The target is a bacterial DUF2132 domain-containing protein.

Target sequence: MISKDPKKDGLAGRVTKLKDSEQRNNPLHGVRLDAILEELVAKLGWEELGKKINIRSFNYDPSIKSSLAFLRKTPWAREKVEQLYLRVIKK

Starting binder sequence: SEEERRIRRMVLLNLADSIISVMKTKPLSGPDRARLIYLLGQIRRALENNEDLPESYYAFADRLVRQ

The two are predicted to dock like this:
């Protein structure tokens, strides 16, 4: 028993699990949060983005890294960003 | 690193801003208000000590901010 990693190649089964149903009903299926934020910034700029969603990361020394760090920890803020993306970019 | 500290501070300040906004705009029960005040204290301490918050505090804040 030399391997400390119980990693097995059963990940194929996990790909076909319940998540597929949730992702099929998700209009953001396959869209990464970093891509969402990059597109919003490219289209709106930080200033307009910060006006539409008033969080500090968008208004003070904004950067993709700091904004992602906050959004990943705060589902409520992430949802606001995702909804704005659907309204403005995906339509 | 210095960049990691900057990002940590920004995340903590974002969270504090959100908590303050909830306290100013939502009717809160006494216990919920006390919990948010406690979280603000913990954020201040984390900022002073260059520490992050436990993940459970973010989950707890999320529940109160959504309510």
């Amino acid at each position: 028993m030399i391997s400390k990693d119980p990693k097995k190649d059963g990940l194929a089964g996990r790909v076909t699990k319940l998540k597929d149903s949730e992702q099929r009903n998700n209009p953001l299926h396959g869209v990464r949060l970093d891509a969402i934020l990059e597109e919003l910034v490219a289209k709106l700029g930080w200033e307009e983005l910060g006006k539409k969603i008033n969080i500090r990361s968008f208004n003070y020394d904004p950067s993709i890294k700091s904004s992602l760090a906050f959004l990943r920890k705060t589902p409520w803020a992430r949802e606001k960003v995702e909804q704005l993306y659907l309204r403005v970019i995906k339509k | 690193s210095e960049e990691e500290r900057r990002i940590r501070r920004m995340v903590l300040l974002n969270l504090a801003d959100s908590i303050i906004s909830v306290m100013k705009t939502k009717p809160l029960s006494g216990p919920d208000r006390a919990r948010l005040i406690y979280l603000l204290g913990q954020i201040r301490r984390a900022l002073e000590n260059n520490e992050d918050l436990p993940e459970s505090y973010y989950a707890f804040a999320d529940r109160l901010v959504r309510q």

All structures and effects on binding described here come from computation, not measurement.

## Trial 1: Asn14Arg

Is Asn14Arg likely to harm binding? Yes, it is predicted to be very harmful. In the binder's first helix, Asn14 rests against the target's Arg56, Ser57 and Phe70, hydrogen bonding to the backbone of the first two and to the Ser57 side chain. With arginine, the binder cannot be placed reliably on the target. A long, positive side chain probably fits poorly so close to the target's backbone and its positive Arg56. The starting design remains the running best.

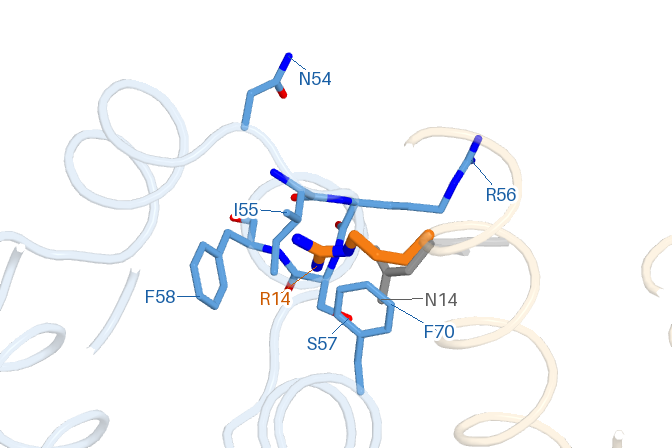
Asn14Arg overlaid on the earlier pose, with the old side chain gray, the new one orange, and target residues including Arg56, Ser57 and Phe70 blue. In every panel, a dashed line is a polar contact in that particular model; the text counts only contacts that most of the models share.

## Trial 2: Arg66Asn

True or false: Arg66Asn makes this a weaker binder? True, predicted binding weakens, and the mutation is dropped. Arg66, in the binder's third helix, lies against the target's Trp76 and forms a salt bridge with its Glu79. The shorter, neutral asparagine loses the bridge and only grazes Trp76. New packing between binder Asp17 and target Arg56 apparently cannot compensate.

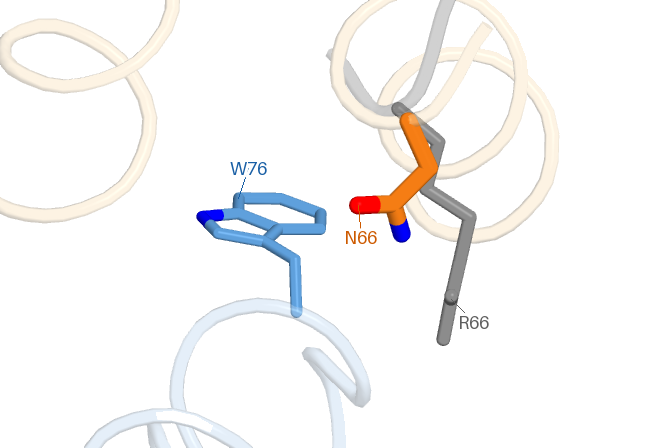
Arg66Asn beside target Trp76, with the old binder overlaid on the new pose.

## Trial 3: Glu3Tyr/Ser18Tyr/Asp62Ile

Is binding impaired by Glu3Tyr/Ser18Tyr/Asp62Ile? Yes, severely, according to the prediction. In the running best, first-helix Glu3 pairs with target Lys65, and Ser18 touches target Trp76. The binder's third-helix Asp62 sits against target Pro75 and Trp76 and hydrogen bonds to the latter's backbone. The variant has no dependable bound arrangement. Losing polar contacts and adding bulk could both matter, but the blame cannot be divided here. None of the mutations is kept.

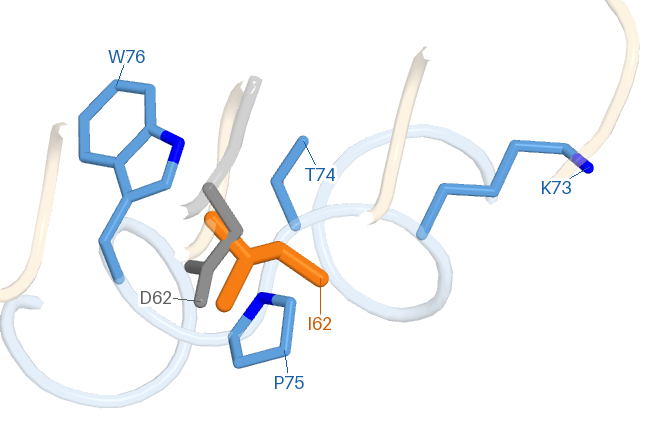
Asp62Ile overlaid on the earlier pose, near target Lys73, Thr74, Pro75 and Trp76.

## Trial 4: Val11Met

Does Val11Met make the design a weaker binder? Yes, it is computed to be much weaker, so valine stays. Val11, in the binder's first helix, makes hydrophobic contact with the target's Ala69 and Phe70. Methionine keeps both and also reaches target Lys73, so the contacts alone do not explain the loss. The space may suit a compact side chain better than a long, flexible one.

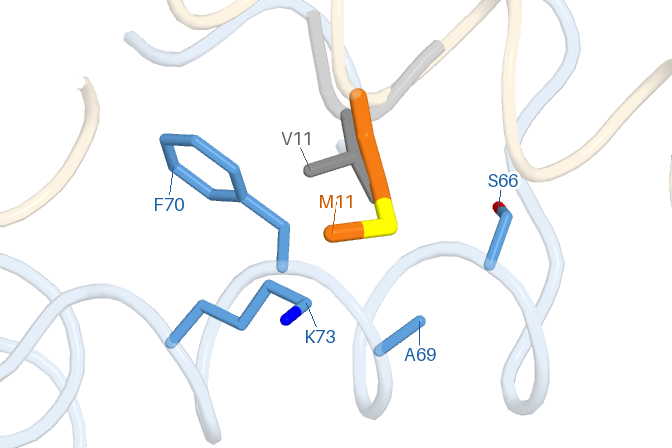
Val11Met among target Ser66, Ala69, Phe70 and Lys73.

## Trial 5: Met10Tyr

What is the verdict on Met10Tyr: a help, a hindrance, or neither? Neither, really, as predicted binding is about the same. The binder's first-helix Met10 lies across target Arg56, Ser57, Tyr60 and Ser66. Tyrosine gives up Arg56 and Tyr60 but reaches target Asp61 and hydrogen bonds to the Ser57 backbone. Meanwhile, binder Asp17 settles against Arg56, and binder Asn14 loses its bond to the Ser57 side chain. Gains and losses seem to cancel, and methionine is retained.

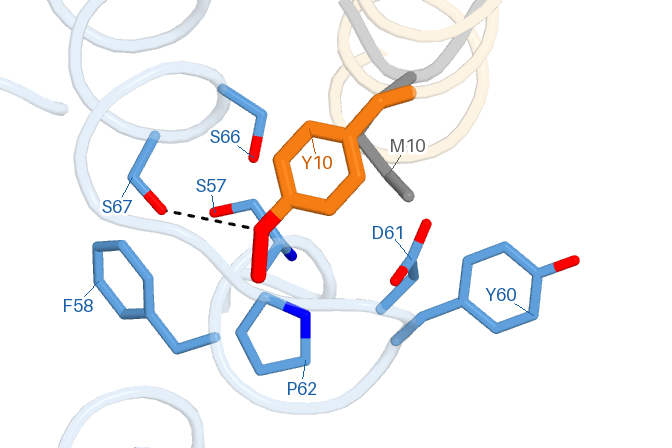
Met10Tyr with target residues including Ser57, Tyr60, Asp61 and Ser66.

## Trial 6: Val11Phe/Leu15Phe/Glu55Tyr

Is Val11Phe/Leu15Phe/Glu55Tyr likely to be harmful? Yes, a large loss of binding is predicted, and the running best stands. Beforehand, binder Val11 meets target Ala69 and Phe70, binder Leu15 skims target Phe70 and Thr74, and Glu55 in the binder's third helix forms a salt bridge with target Lys73. Afterwards, no trustworthy complex emerges. Two phenylalanines may crowd the area around Phe70, and tyrosine lacks the charge for the bridge, but these effects are not separated.

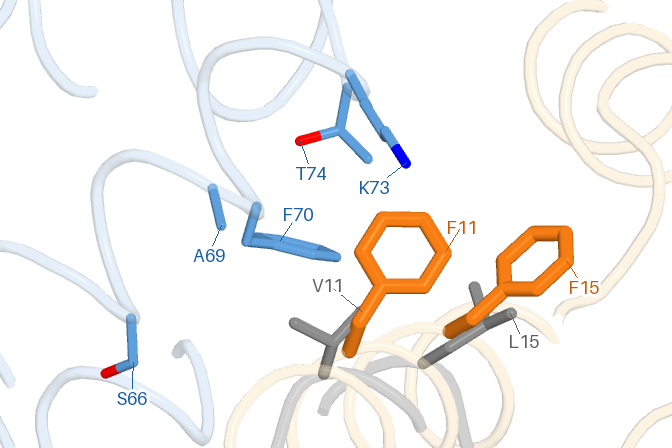
Val11Phe/Leu15Phe facing target Ser66, Ala69, Phe70, Lys73 and Thr74.

## Trial 7: Leu15Met

True or false: Leu15Met weakens binding? True, the modelled binding is weaker, so leucine stays. At this position in the binder's first helix, both side chains only brush the target's Phe70 and Thr74, leaving no clear explanation in the contacts. Branched leucine may simply hold its place better than the more flexible methionine.

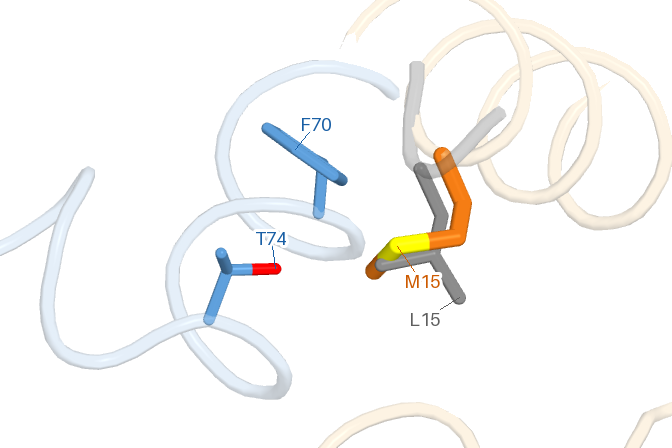
Leu15Met near target Phe70 and Thr74.

## Trial 8: Ile7Glu

Is binding impaired by Ile7Glu? Yes, it is predicted to suffer, and the mutation is left behind. Ile7, in the binder's first helix, leans on the target's Lys65 and Ser66. Glutamate keeps only Lys65 and forms no salt bridge with it, while binder Met10 loses contact with target Arg56. Nonpolar bulk appears more useful here than a complementary charge.

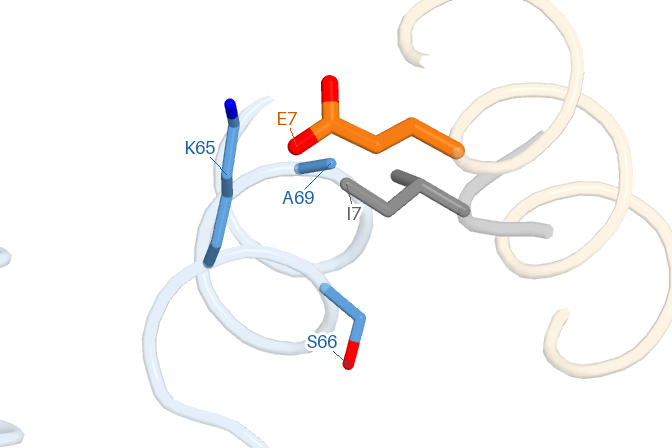
Ile7Glu beside target Lys65, Ser66 and Ala69.

## Trial 9: Tyr58Glu

Does Tyr58Glu make this a weaker binder? Yes, a far weaker one by prediction, so tyrosine is retained. Tyr58, in the binder's third helix, lies against the target's Lys73. With glutamate, the binder's position on the target becomes uncertain. Lysine has a long hydrocarbon stem as well as a charged tip, and an aromatic ring probably covers that stem in a way glutamate cannot.

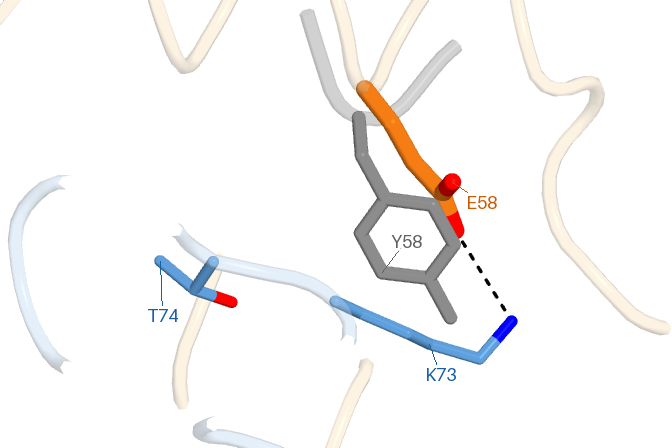
Tyr58Glu next to target Lys73 and Thr74.

## Trial 10: Asp62Phe

Is Asp62Phe a help, a hindrance, or neither? It is a major hindrance to predicted binding and is not kept. The binder's Asp62 hydrogen bonds to the backbone of target Trp76, near the start of a helix, where exposed amide groups commonly welcome a carboxylate. Phenylalanine is much larger and cannot accept that bond, which may be why no convincing bound structure results.

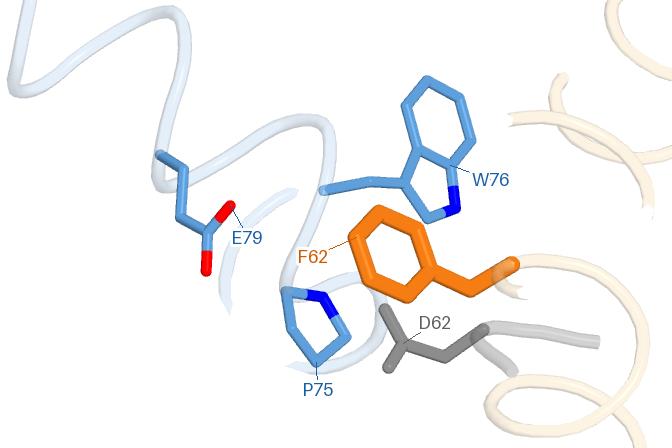
Asp62Phe near target Pro75, Trp76 and Glu79.

## Trial 11: Asp62Ile

Is Asp62Ile on its own likely to harm binding? Yes, the computed loss is large, and aspartate stays. Isoleucine preserves the contacts with target Pro75 and Trp76 but loses the backbone hydrogen bond, suggesting that filling the space is not enough. This mutation alone could account for the outcome of trial 3, though that does not clear the two tyrosines.

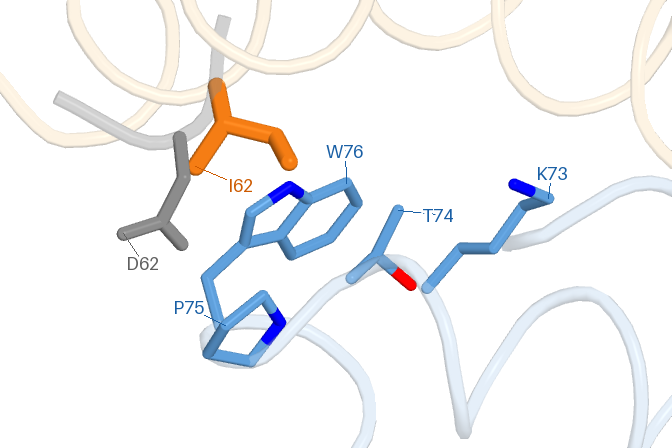
Asp62Ile with target Lys73, Thr74, Pro75 and Trp76.

## Trial 12: Asp52Glu

True or false: Asp52Glu makes the binder weaker? False, its predicted binding barely shifts. Position 52 lies in a binder loop, and neither side chain makes lasting contact with the target. A slightly longer residue of the same charge presumably changes little there. The starting design is still the running best.

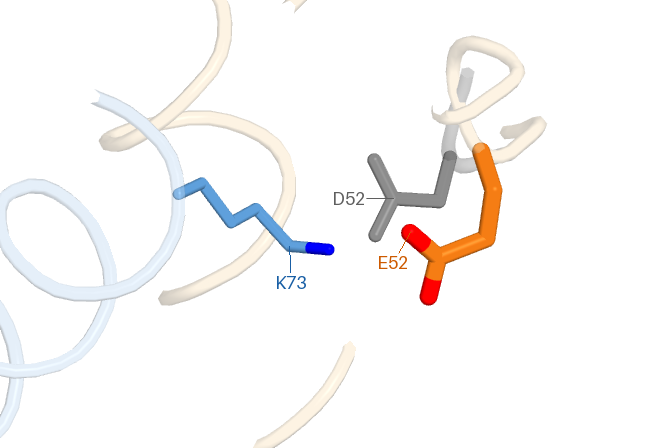
Asp52Glu shown with target Lys73.

## Trial 13: Glu4Asp/Asn14Gly/Glu55Asp

Is binding impaired by Glu4Asp/Asn14Gly/Glu55Asp? Not at all, it is predicted to be greatly enhanced, and this variant becomes the running best. Position 4, in the binder's first helix, has no persistent target contact before or after. Binder Asp55 keeps the salt bridge that glutamate made with target Lys73. Binder Gly14 gives up asparagine's hydrogen bonds and only lightly touches target Arg56 and Phe70.

These contacts do not explain the gain. Removing the side chain at position 14 might let the helix sit more comfortably, which would fit the poor result with arginine, or the shorter Asp55 might make a steadier bridge. No mutation can be credited individually.

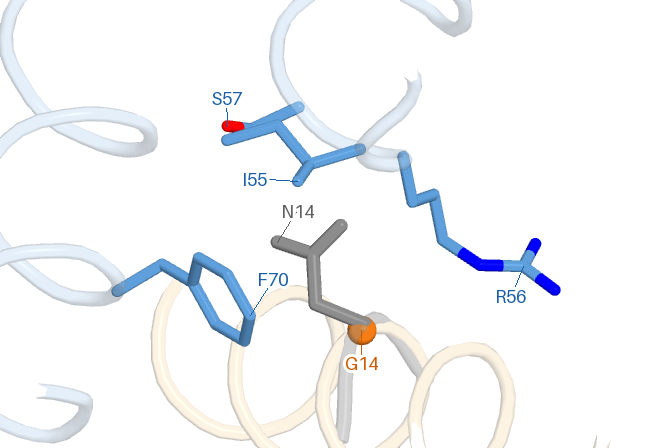
Asn14Gly facing target Ile55, Arg56, Ser57 and Phe70.

## Trial 14: Ser18Thr

Does Ser18Thr make the running best a weaker binder? No, it is predicted to make a stronger one, and it joins the previous three mutations in the new running best. Both side chains reach from the binder's first helix to the target's Trp76. Threonine's extra methyl group may fit the ring more snugly. The gain comes even though binder Arg66 no longer rests against that tryptophan.

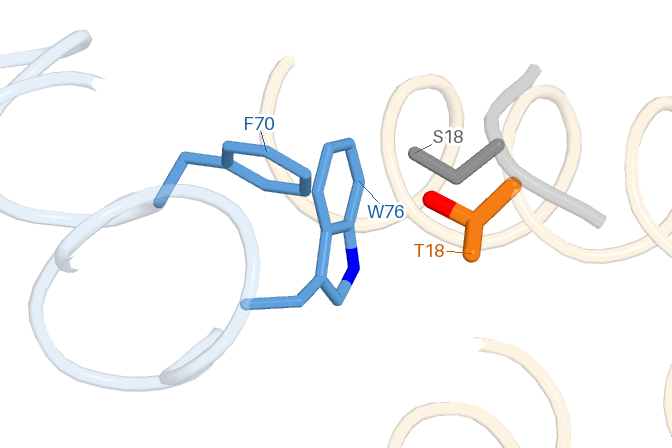
Ser18Thr beside target Phe70 and Trp76.

## Trial 15: Arg66Ser

What is the verdict on Arg66Ser: help, hindrance, or neither? It is a serious hindrance to modelled binding, so arginine stays. Serine loses the salt bridge to target Glu79 and scarcely reaches target Trp76. The binder also shifts, and its Met10 loses contact with target Ser57. Together with the asparagine result, this suggests that the charge pair anchors the end of the third helix.

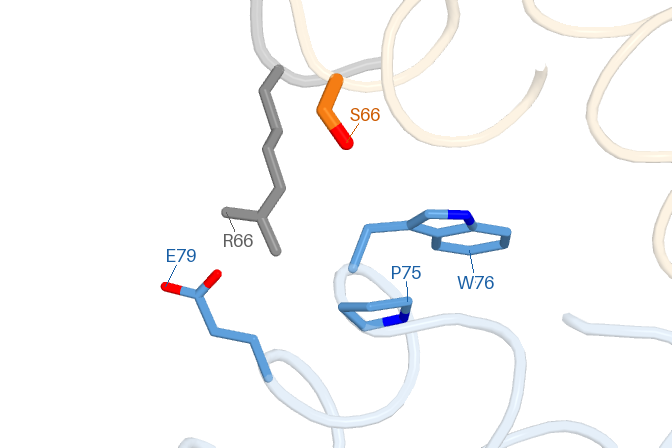
Arg66Ser near target Pro75, Trp76 and Glu79.

## Trial 16: Leu13Glu/Asp62Trp/Val65Tyr

Is Leu13Glu/Asp62Trp/Val65Tyr likely to be harmful? Yes, binding is expected to fall sharply, and none of these is carried forward. In the binder's first helix, Glu13 keeps leucine's contact with target Arg56 and adds a salt bridge. In its third, Tyr65 touches target Trp76 as valine did. Binder Trp62 covers target Thr74, Pro75 and Trp76, but hydrogen bonds to the backbone of target Lys73 instead of Trp76.

Elsewhere, binder Asp4 pairs with target Lys65, and target Lys73 gains contact with binder Val11 while losing binder Tyr58. Given the other results at position 62, losing aspartate is a plausible cause of the decline, although this trial does not isolate it.

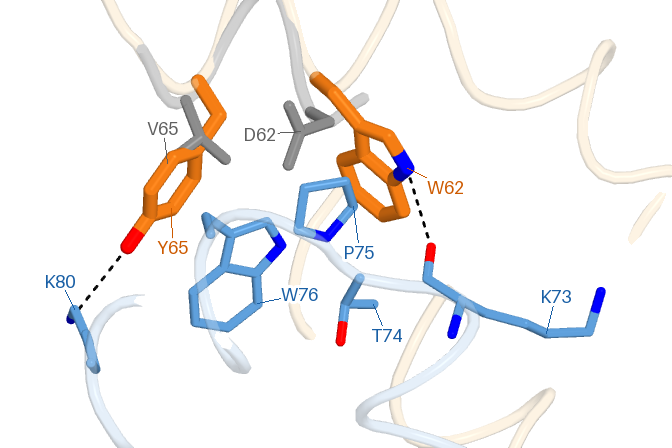
Asp62Trp/Val65Tyr with target Lys73, Thr74, Pro75, Trp76 and Lys80.

## Trial 17: Asp62Val

True or false: Asp62Val weakens binding? True, predicted binding becomes much weaker, and the running best is unchanged. Valine still touches target Pro75 but loses both the packing and the backbone hydrogen bond with target Trp76. Since even a small nonpolar replacement fares badly, aspartate's chemistry probably matters beyond its size.

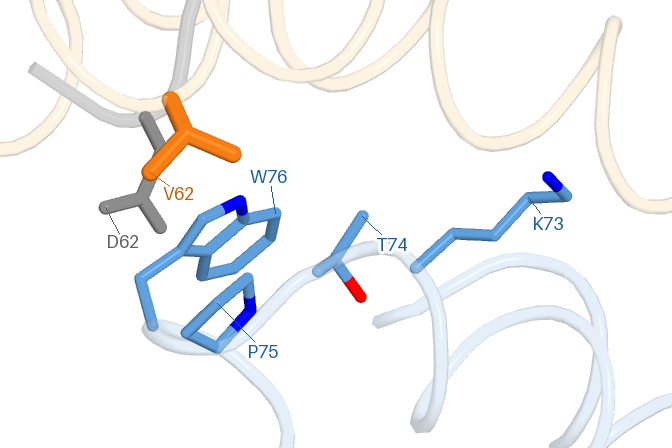
Asp62Val beside target Lys73, Thr74, Pro75 and Trp76.

## Which design comes out best?

The best is the design from trial 14, which carries Glu4Asp/Asn14Gly/Ser18Thr/Glu55Asp. It is predicted to bind far better than the starting design, and its interface is modelled with confidence.

Final binder sequence: SEEDRRIRRMVLLGLADTIISVMKTKPLSGPDRARLIYLLGQIRRALENNEDLPDSYYAFADRLVRQ

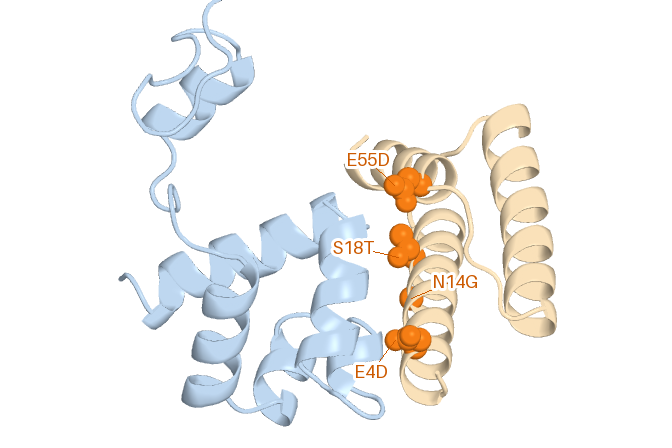
The whole final complex, with the target pale blue, the binder pale orange, and side chains that differ from the start as orange spheres.

## What does this target want from a binder?

Along the binder's first helix, the predictions favor nonpolar side chains of modest size: Ile7 against target Lys65 and Ser66, Val11 against target Ala69 and Phe70, and Leu15 at the margin. Binder Met10 covers target Arg56, Ser57 and Tyr60, though tyrosine does about as well in the starting design. Threonine is preferred to serine at binder position 18, against target Trp76. The best design has glycine at position 14, whose individual contribution is unknown. Binder Arg6 pairs with target Asp61, and binder Leu13 and Asp17 engage target Arg56, but these are not tested singly.

On the third helix, the predictions strongly favor Asp62, bonded to the backbone of target Trp76, along with Arg66 paired with target Glu79 and Tyr58 against target Lys73. Binder Asp55 supplies a negative charge for that lysine, and binder Val65 adds nonpolar contact with the tryptophan.

The predictions argue against nonpolar or aromatic residues at binder position 62, short neutral ones at 66, glutamate at 7 or 58, arginine at 14, and extra bulk at 11. They favor close fit and well-placed polar bonds, and a variant that touches more of the target can still fare much worse.